Binding an AttH domain-containing protein with a minibinder

The target is an AttH domain-containing protein with this sequence: MPGQSELEGKMAEHVIPDTAENRAKFEEESKKQLAKLGLNPDRVEIWEDSYRVQEHEGDSFEWWYFDMHFDDGSTMVVTFSNKPHTNPDAPLTPQLLVIRKHAGQESVRQVLEFDASEFEAATDACNVRIGKSTVAGDLDHYVLHIEADNLVADIEIDRVAPSWRPGAAVSYFDAAQKHYLAWVVPVPYGVARATVVEDGQTKQLTGDAYHDHNWGNKLMGSFLEYWYWGRAHVGDYTLVYVRMTTKYVFPIGQYHLTTFLLAKGGEILTDAGLPLQLEVREEVPGPGHQSYPQQLVWTWKNERGTVELNVTNPELIESIDMGEDRRGLEKLLRAAEHPMYYDFNADIELTIDLDGVQDRVTGRTLYEKMMFR

The starting minibinder has this sequence: MFDYYFKLLAKLMLEEMDGKVSGKELRRRMAENGIPADTVEDIMEVVIEAYKEWREEEGDPIDDEDLEELKS

In silico complex, binder last:
Amino acid sequence: MPGQSELEGKMAEHVIPDTAENRAKFEEESKKQLAKLGLNPDRVEIWEDSYRVQEHEGDSFEWWYFDMHFDDGSTMVVTFSNKPHTNPDAPLTPQLLVIRKHAGQESVRQVLEFDASEFEAATDACNVRIGKSTVAGDLDHYVLHIEADNLVADIEIDRVAPSWRPGAAVSYFDAAQKHYLAWVVPVPYGVARATVVEDGQTKQLTGDAYHDHNWGNKLMGSFLEYWYWGRAHVGDYTLVYVRMTTKYVFPIGQYHLTTFLLAKGGEILTDAGLPLQLEVREEVPGPGHQSYPQQLVWTWKNERGTVELNVTNPELIESIDMGEDRRGLEKLLRAAEHPMYYDFNADIELTIDLDGVQDRVTGRTLYEKMMFR
Amino acid sequence: MFDYYFKLLAKLMLEEMDGKVSGKELRRRMAENGIPADTVEDIMEVVIEAYKEWREEEGDPIDDEDLEELKS
């Protein structure tokens, strides 16, 4: 069975071509899903950031993710989850994830678990409580109160970039549309102000912020092998950039599926994903028997022009060995597989030649690599 | 875009397999590299619907034998 052609096919990687036909197909499907789901085609609405999987006794998950880059060079990630990220089969087991990193130091990761009785989430807006920690927001302004072992933070976020969703937010896995994964980005970029009490010291911090929200009952890892996801605010531009790569299926190989947002101030310049391509350069060994790149070159190109993101000098924030949740025989049988999550700060150079406007700005980005093999 | 990719599987497998799609073989190929069984069946629902639509568009509607092979 295996021959030269079959082996070459197994190594092949492809993109969905950015053609007029494919654009029309995606636009028509998006219109259908927006209408079916009762979504406003022109904006994200407040209720879209509410608790969406109220039937959490099955294989379902939901989380509200926040990250902040403060002007002192420190970062904080806070995630409110109804279940552990690594165990979507679990019953309702609320979690607060807090990752705090100071410049030049290793991150401190806290995973705080709570009884189901300590979880409350509104169904008309983002308003979540897990234990003593809370978040409330209306797309424009968010207020967080975070309590962790050696850290108490009060954070306010004022959104600047438009709230956004890729397409209709929901990706279905089956024809009956019962199995899905959803993603909305209420705050692609905002300004953060925080009071952080940490190890007995109080700091007043300012910086940028990002907030997104995932829910559903089917995880990306079921048919994806890995992805890159990043976000940045550089100059007056806001970026969200994603490439997901499917598991191999002979003879079609693997496909890269891309999502992109480029905004300037409060206006979306484009959210077309198909023009986006990624070149990964100089992979080096990382924690957990996997590799990560030293450079990512993202190129978005069509008839309107080009946008290039040159991402360099990654600084590892955190790595998580997702394989630690395996149990018994599965752990033994799959010991050579090390699914890993990597989170990075990095430098970014943004070059724009779009609609006759040319610009070049530099700054910082946050990106992740998730690997399931 | 997930739906688009799943429908692409149907078309490419048809073209690769000389116009004949084996449901059993397609399932085996998805599973071979780690797609779990419940997700394989979800994807197959989409693939079968896309294949039926493609055959209707070509004026060559799928017969019951071909449909049963895809479901098997």

All structures and binding effects described here are computed predictions, and none has been measured.

1. Does the binder's F6W/D42W variant gain or lose predicted affinity compared with the starting design? It loses a great deal, and the starting design stays. Before the mutations, binder F6 in helix 1 rests against target F173 and F223. Binder D42 in helix 3 lies against target F173 and D174, hydrogen-bonds to target H179 and forms a salt bridge with target K218. The variant cannot be placed reliably on the target, so there are no new contacts to read. Tryptophan adds bulk at both sites and removes the charge at position 42, and either change could be responsible.

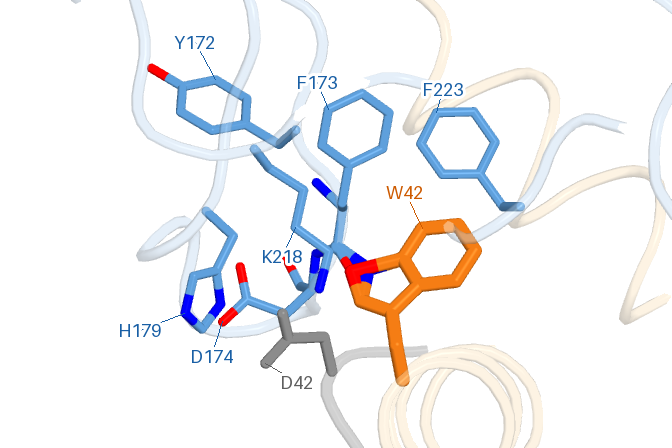
Binder mutation D42W near target F173, D174, H179 and K218, with the old side chain in gray, the new one in orange and target residues in blue. Only one of the repeated predictions is pictured each time, with dashes for its possible hydrogen bonds; some don't hold up in repeat predictions, and the text doesn't count them.

2. Is D38P/D42S tolerated without loss of predicted affinity? No, predicted affinity falls sharply, and neither mutation is kept. Both aspartates sit in binder helix 3 and form salt bridges with target K218. Once they are replaced, no dependable binding arrangement emerges. Neither new residue can balance the lysine's positive charge, which is a plausible cause, although proline may also disturb the helix.

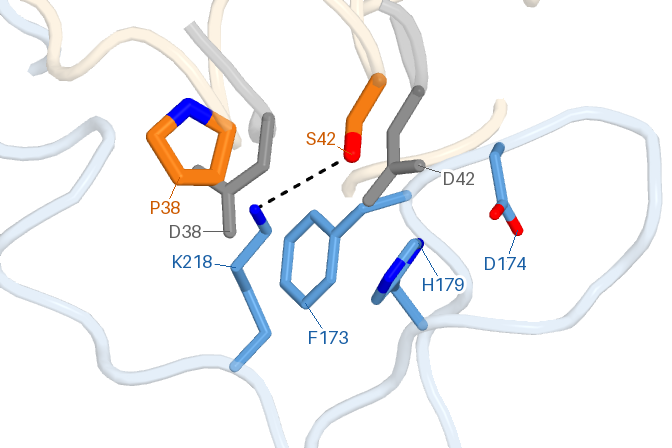
Binder mutations D38P/D42S beside target F173, D174, H179 and K218.

3. Is the P36N/E45L variant worth pursuing for binding? No, it is predicted to bind worse and is set aside. In the binder loop before helix 3, N36 keeps the proline's contact with target S222 and adds a hydrogen bond between their backbones. In helix 3, binder E45 sits near the like charge of target D174 but hydrogen-bonds to the backbone of target A175, whereas L45 only grazes these residues. The salt bridge from binder D38 to target K218 also disappears. The lost polar contacts may outweigh both the new bond and any relief from repulsion.

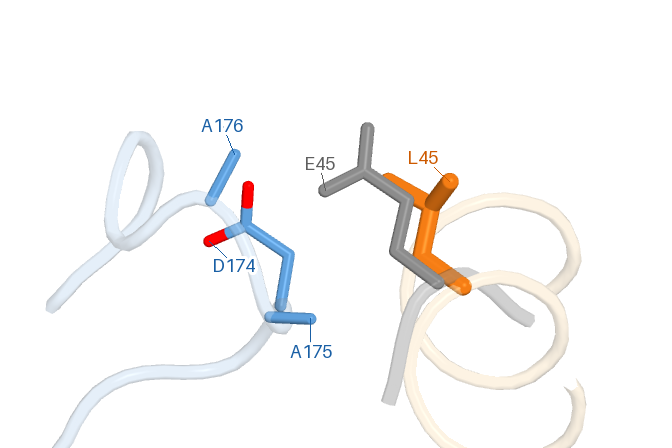
Binder mutation E45L next to target D174, A175 and A176.

4. Does Y5H/L26M raise or lower predicted affinity relative to the starting design? It raises it, and this variant becomes the best design so far. In helix 1, binder Y5 lies against target F223, T246, Y255 and L257. The smaller H5 instead meets target F26, E29 and S30, hydrogen-bonding to both the side chain and backbone of S30. In helix 2, binder L26 has no lasting contact, while the flexible, nonpolar M26 reaches target F250 and P251. Either set of contacts could help, but the whole binder also shifts, so the gain cannot be assigned to one mutation.

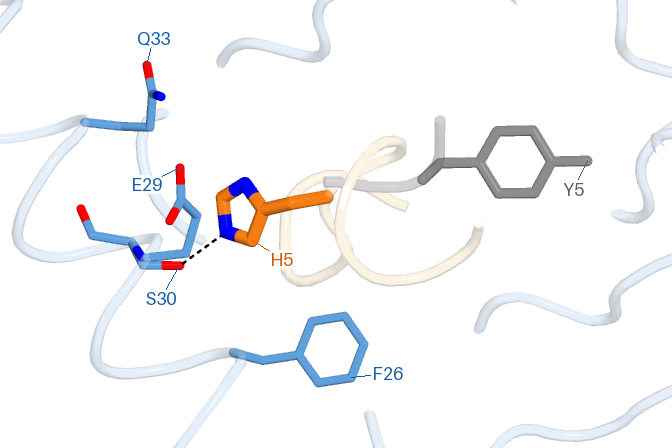
Binder mutation Y5H near target F26, E29 and S30, with the earlier binder laid onto the variant's pose.

5. Can the binder take A10M/E45V without losing predicted affinity? No, the computed loss is large, so Y5H/L26M remains the best design so far. Binder A10 in helix 1 touches target F250, while M10 meets target I252. Binder V45 removes the like-charge pairing with target D174 but scarcely reaches target A175. The binder moves again, and its F2 takes over contacts with target F173 and L224 from its M1. The longer side chain at position 10 may force a less favorable fit, though the contacts do not settle the cause.

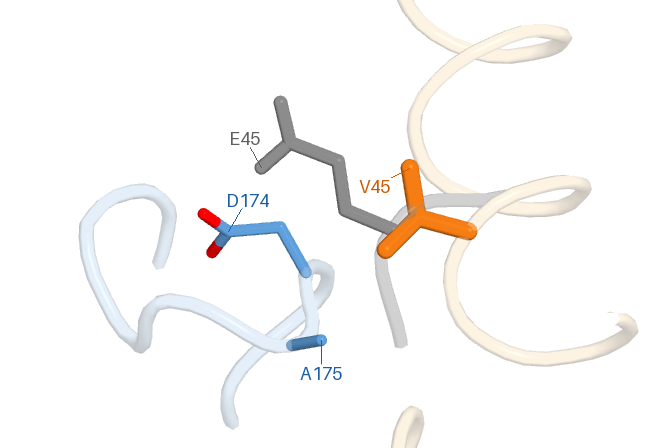
Binder mutation E45V beside target D174 and A175.

6. Is E15K/I43K a promising variant for binding? No, it is expected to bind far worse and is dropped. Binder E15 in helix 1 forms a salt bridge with target K25, while K15 finds no stable partner. Binder I43 in helix 3 touches target F250, whereas K43 lies among target F173, F223 and V249 and hydrogen-bonds to the F173 backbone. That bond probably does little to repay the cost of placing a charge in nonpolar surroundings, and the missing salt bridge may add to the loss.

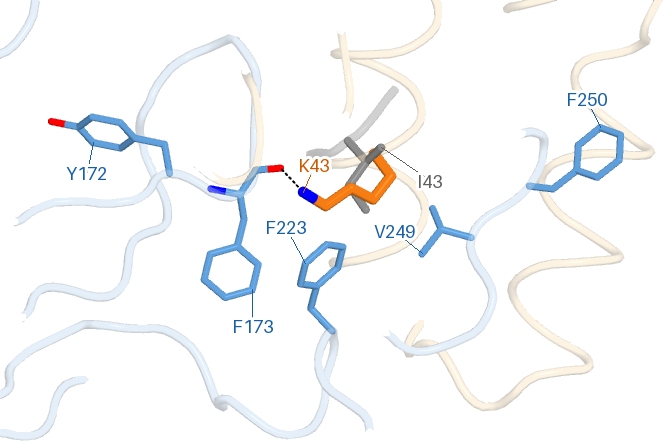
Binder mutation I43K among target F173, F223, V249 and F250.

7. Does the F6L/L12K variant gain or lose predicted affinity compared with the best design so far? It gains, and both helix 1 mutations are carried forward alongside Y5H/L26M. Binder F6 only brushes target Y172 and F250, and L6 is similarly loose against target V249, I252 and Y255. Binder L12 contacts target I16 and F26, while K12 makes no persistent contact. These local changes do not explain the gain. It may come from the accompanying shift of the binder, which brings its F2 against target F173 and F223 and moves its M1 onto target F26.

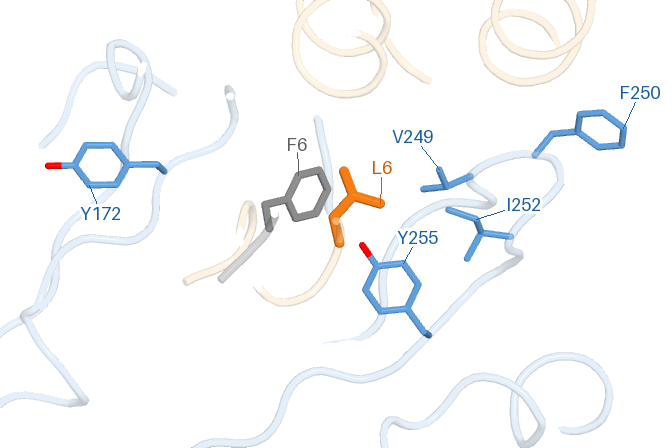
Binder mutation F6L near target Y172, V249, F250, I252 and Y255.

8. Is F2V/D38Y tolerated with predicted affinity intact? No, it falls steeply, and the variant is discarded. Binder F2 in helix 1 nestles among target S171, F173, M220, F223, M244 and L257. The shorter V2 reaches only F173 and F223, probably leaving this largely hydrophobic pocket underfilled. Binder Y38 touches target S222 but gives up the aspartate's salt bridge with target K218. A hydrogen bond from binder D3 to target Q177 is also lost. Both mutations remove well-matched contacts, so both may contribute.

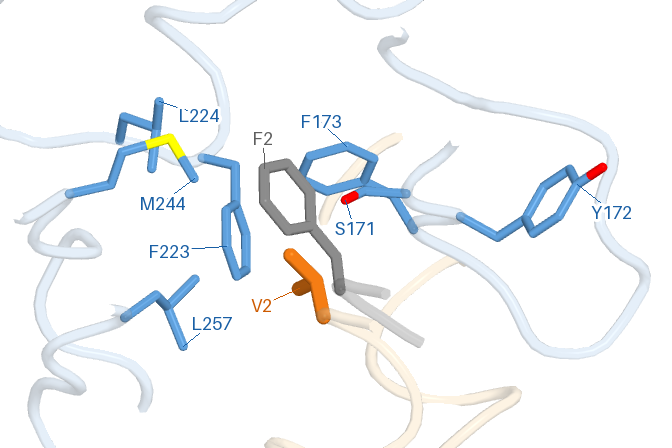
Binder mutation F2V among target S171, F173, F223, M244 and L257.

9. Is the M1L/E45R variant worth taking further for binding? No, modelled binding is far weaker, and the best design so far is unchanged. Binder M1, at the tip of the chain, rests on target F26 and E29, while binder E45 lies near target D174. Leucine looks like a mild substitution, and arginine might be expected to attract that aspartate. Yet the variant has no trustworthy placement on the target, and the earlier contacts do not reveal why.

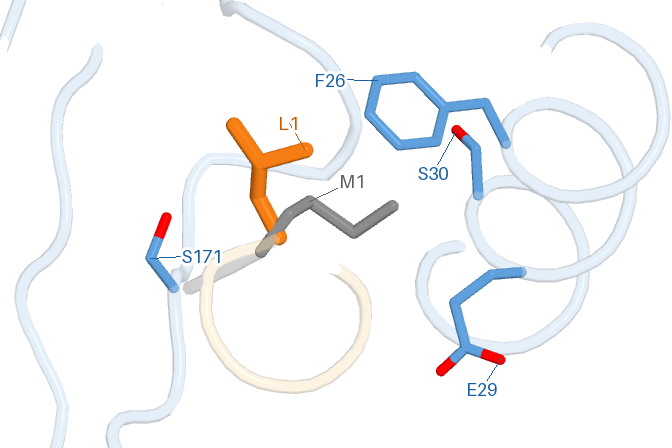
Binder mutation M1L beside target F26, E29, S30 and S171.

10. Does Y4Q/H5Y strengthen or weaken predicted binding relative to the best design so far? It weakens it, so the mutations are not retained. Binder Y4 in helix 1 lies along target K25, F26 and E29, and Q4 loses the contact with K25. Binder Y5 keeps the histidine's current neighbors, target I16, F26, Y255 and L257, and adds target L274. However, binder D3 no longer hydrogen-bonds to target Q177. Losing the ring at position 4, or fitting a larger one at position 5, may unsettle the start of the helix.

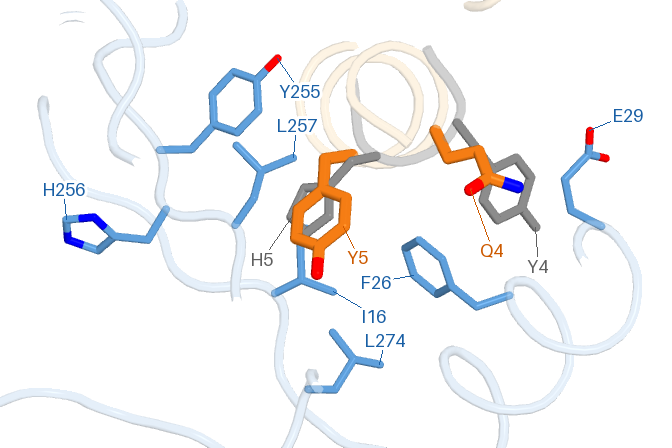
Binder mutations Y4Q/H5Y near target I16, F26, E29, Y255, L257 and L274.

11. Can I43L/E45V be introduced at no cost in predicted affinity? No, the cost is large, and the variant is left behind. Binder L43 touches target F223 and V249 just as I43 does, while binder V45 makes only glancing contact with target A175. Elsewhere, binder D3, I35 and D38 lose their respective contacts with target Q177, V249 and K218. Small changes in helix 3 thus seem to spread across the interface. Both variants containing E45V fare badly, which casts suspicion on it without isolating its effect.

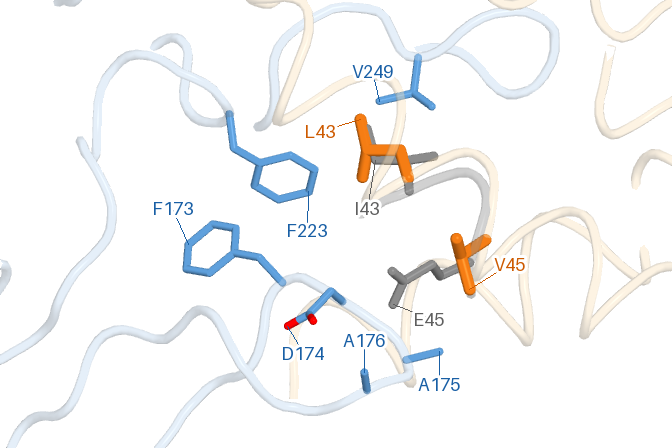
Binder mutations I43L/E45V beside target D174, A175, F223 and V249.

12. Does M1Y/D42K merit pursuing for binding? No, it is predicted to bind much worse and is not adopted. Binder M1 contacts target F26 and E29, and binder D42 bonds with target H179 and K218, but the variant yields no reliable complex. Lysine at position 42 could complement target D174, yet it would also face the positive charge of target K218. That repulsion is a plausible cause, as is the bulkier tyrosine at position 1.

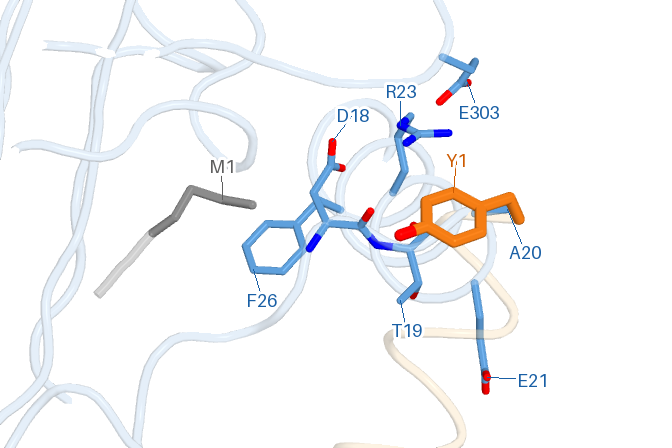
Binder mutation M1Y with target D18, E21, R23 and F26, the variant being laid onto the earlier design's pose.

13. Does the H5Y/M26L variant gain or lose predicted affinity against the best design so far? It loses, so binder H5 and M26 stay. Binder Y5 again adds target L274 to the histidine's contacts, and binder L26 touches target F250 as well as the P251 that M26 reaches. Binder E45 even regains its hydrogen bond to the backbone of target A175. As in the other H5Y variant, though, the bond from binder D3 to target Q177 disappears. This suggests that histidine better suits the seating of helix 1, although position 5 never changes alone.

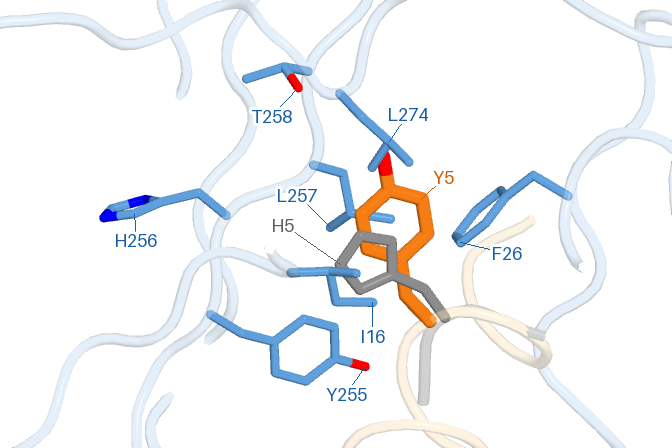
Binder mutation H5Y among target I16, F26, Y255, L257 and L274.

The best design overall carries Y5H/F6L/L12K/L26M. It is predicted to bind far better than the starting design, and its interface is modelled with confidence.

Its sequence is: MFDYHLKLLAKKMLEEMDGKVSGKEMRRRMAENGIPADTVEDIMEVVIEAYKEWREEEGDPIDDEDLEELKS

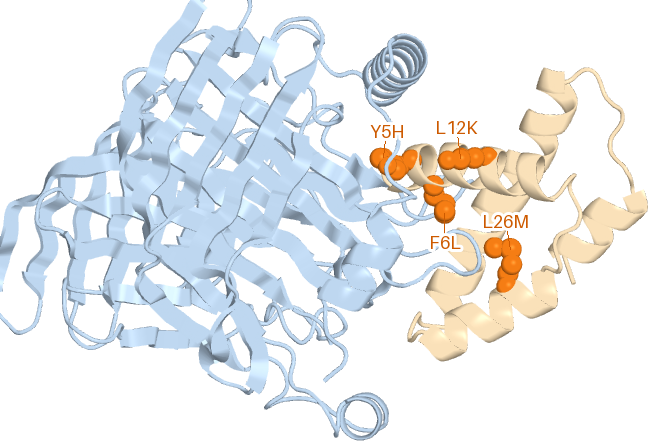
The whole final complex, with the target in pale blue, the binder in pale orange and side chains that differ from the start as orange spheres.

For this target, the predictions favor a binder whose first two helices cover hydrophobic surfaces. In helix 1, that means a large aromatic side chain at position 2 for the pocket around target F173, F223 and M244, with Y4 and H5 against target F26 and D3 within reach of target Q177. The binder pairs H5/M26 and L6/K12 are each favored together, the latter possibly for how it seats the binder. In helix 2, binder M26 and M30 supply nonpolar contacts to the target loop from V249 to P251.

In helix 3, the predictions favor acidic side chains at binder positions 38 and 42 for target K218, and a nonpolar isoleucine at 43 against target F223 and V249. They also favor keeping binder E45 despite nearby target D174, since every variant replacing it fares worse. Because the mutations come in pairs, advice on single positions is an inference. With that limit, the predictions argue against shrinking binder F2, removing the charge of binder D38 or D42, or placing a charge at binder position 43.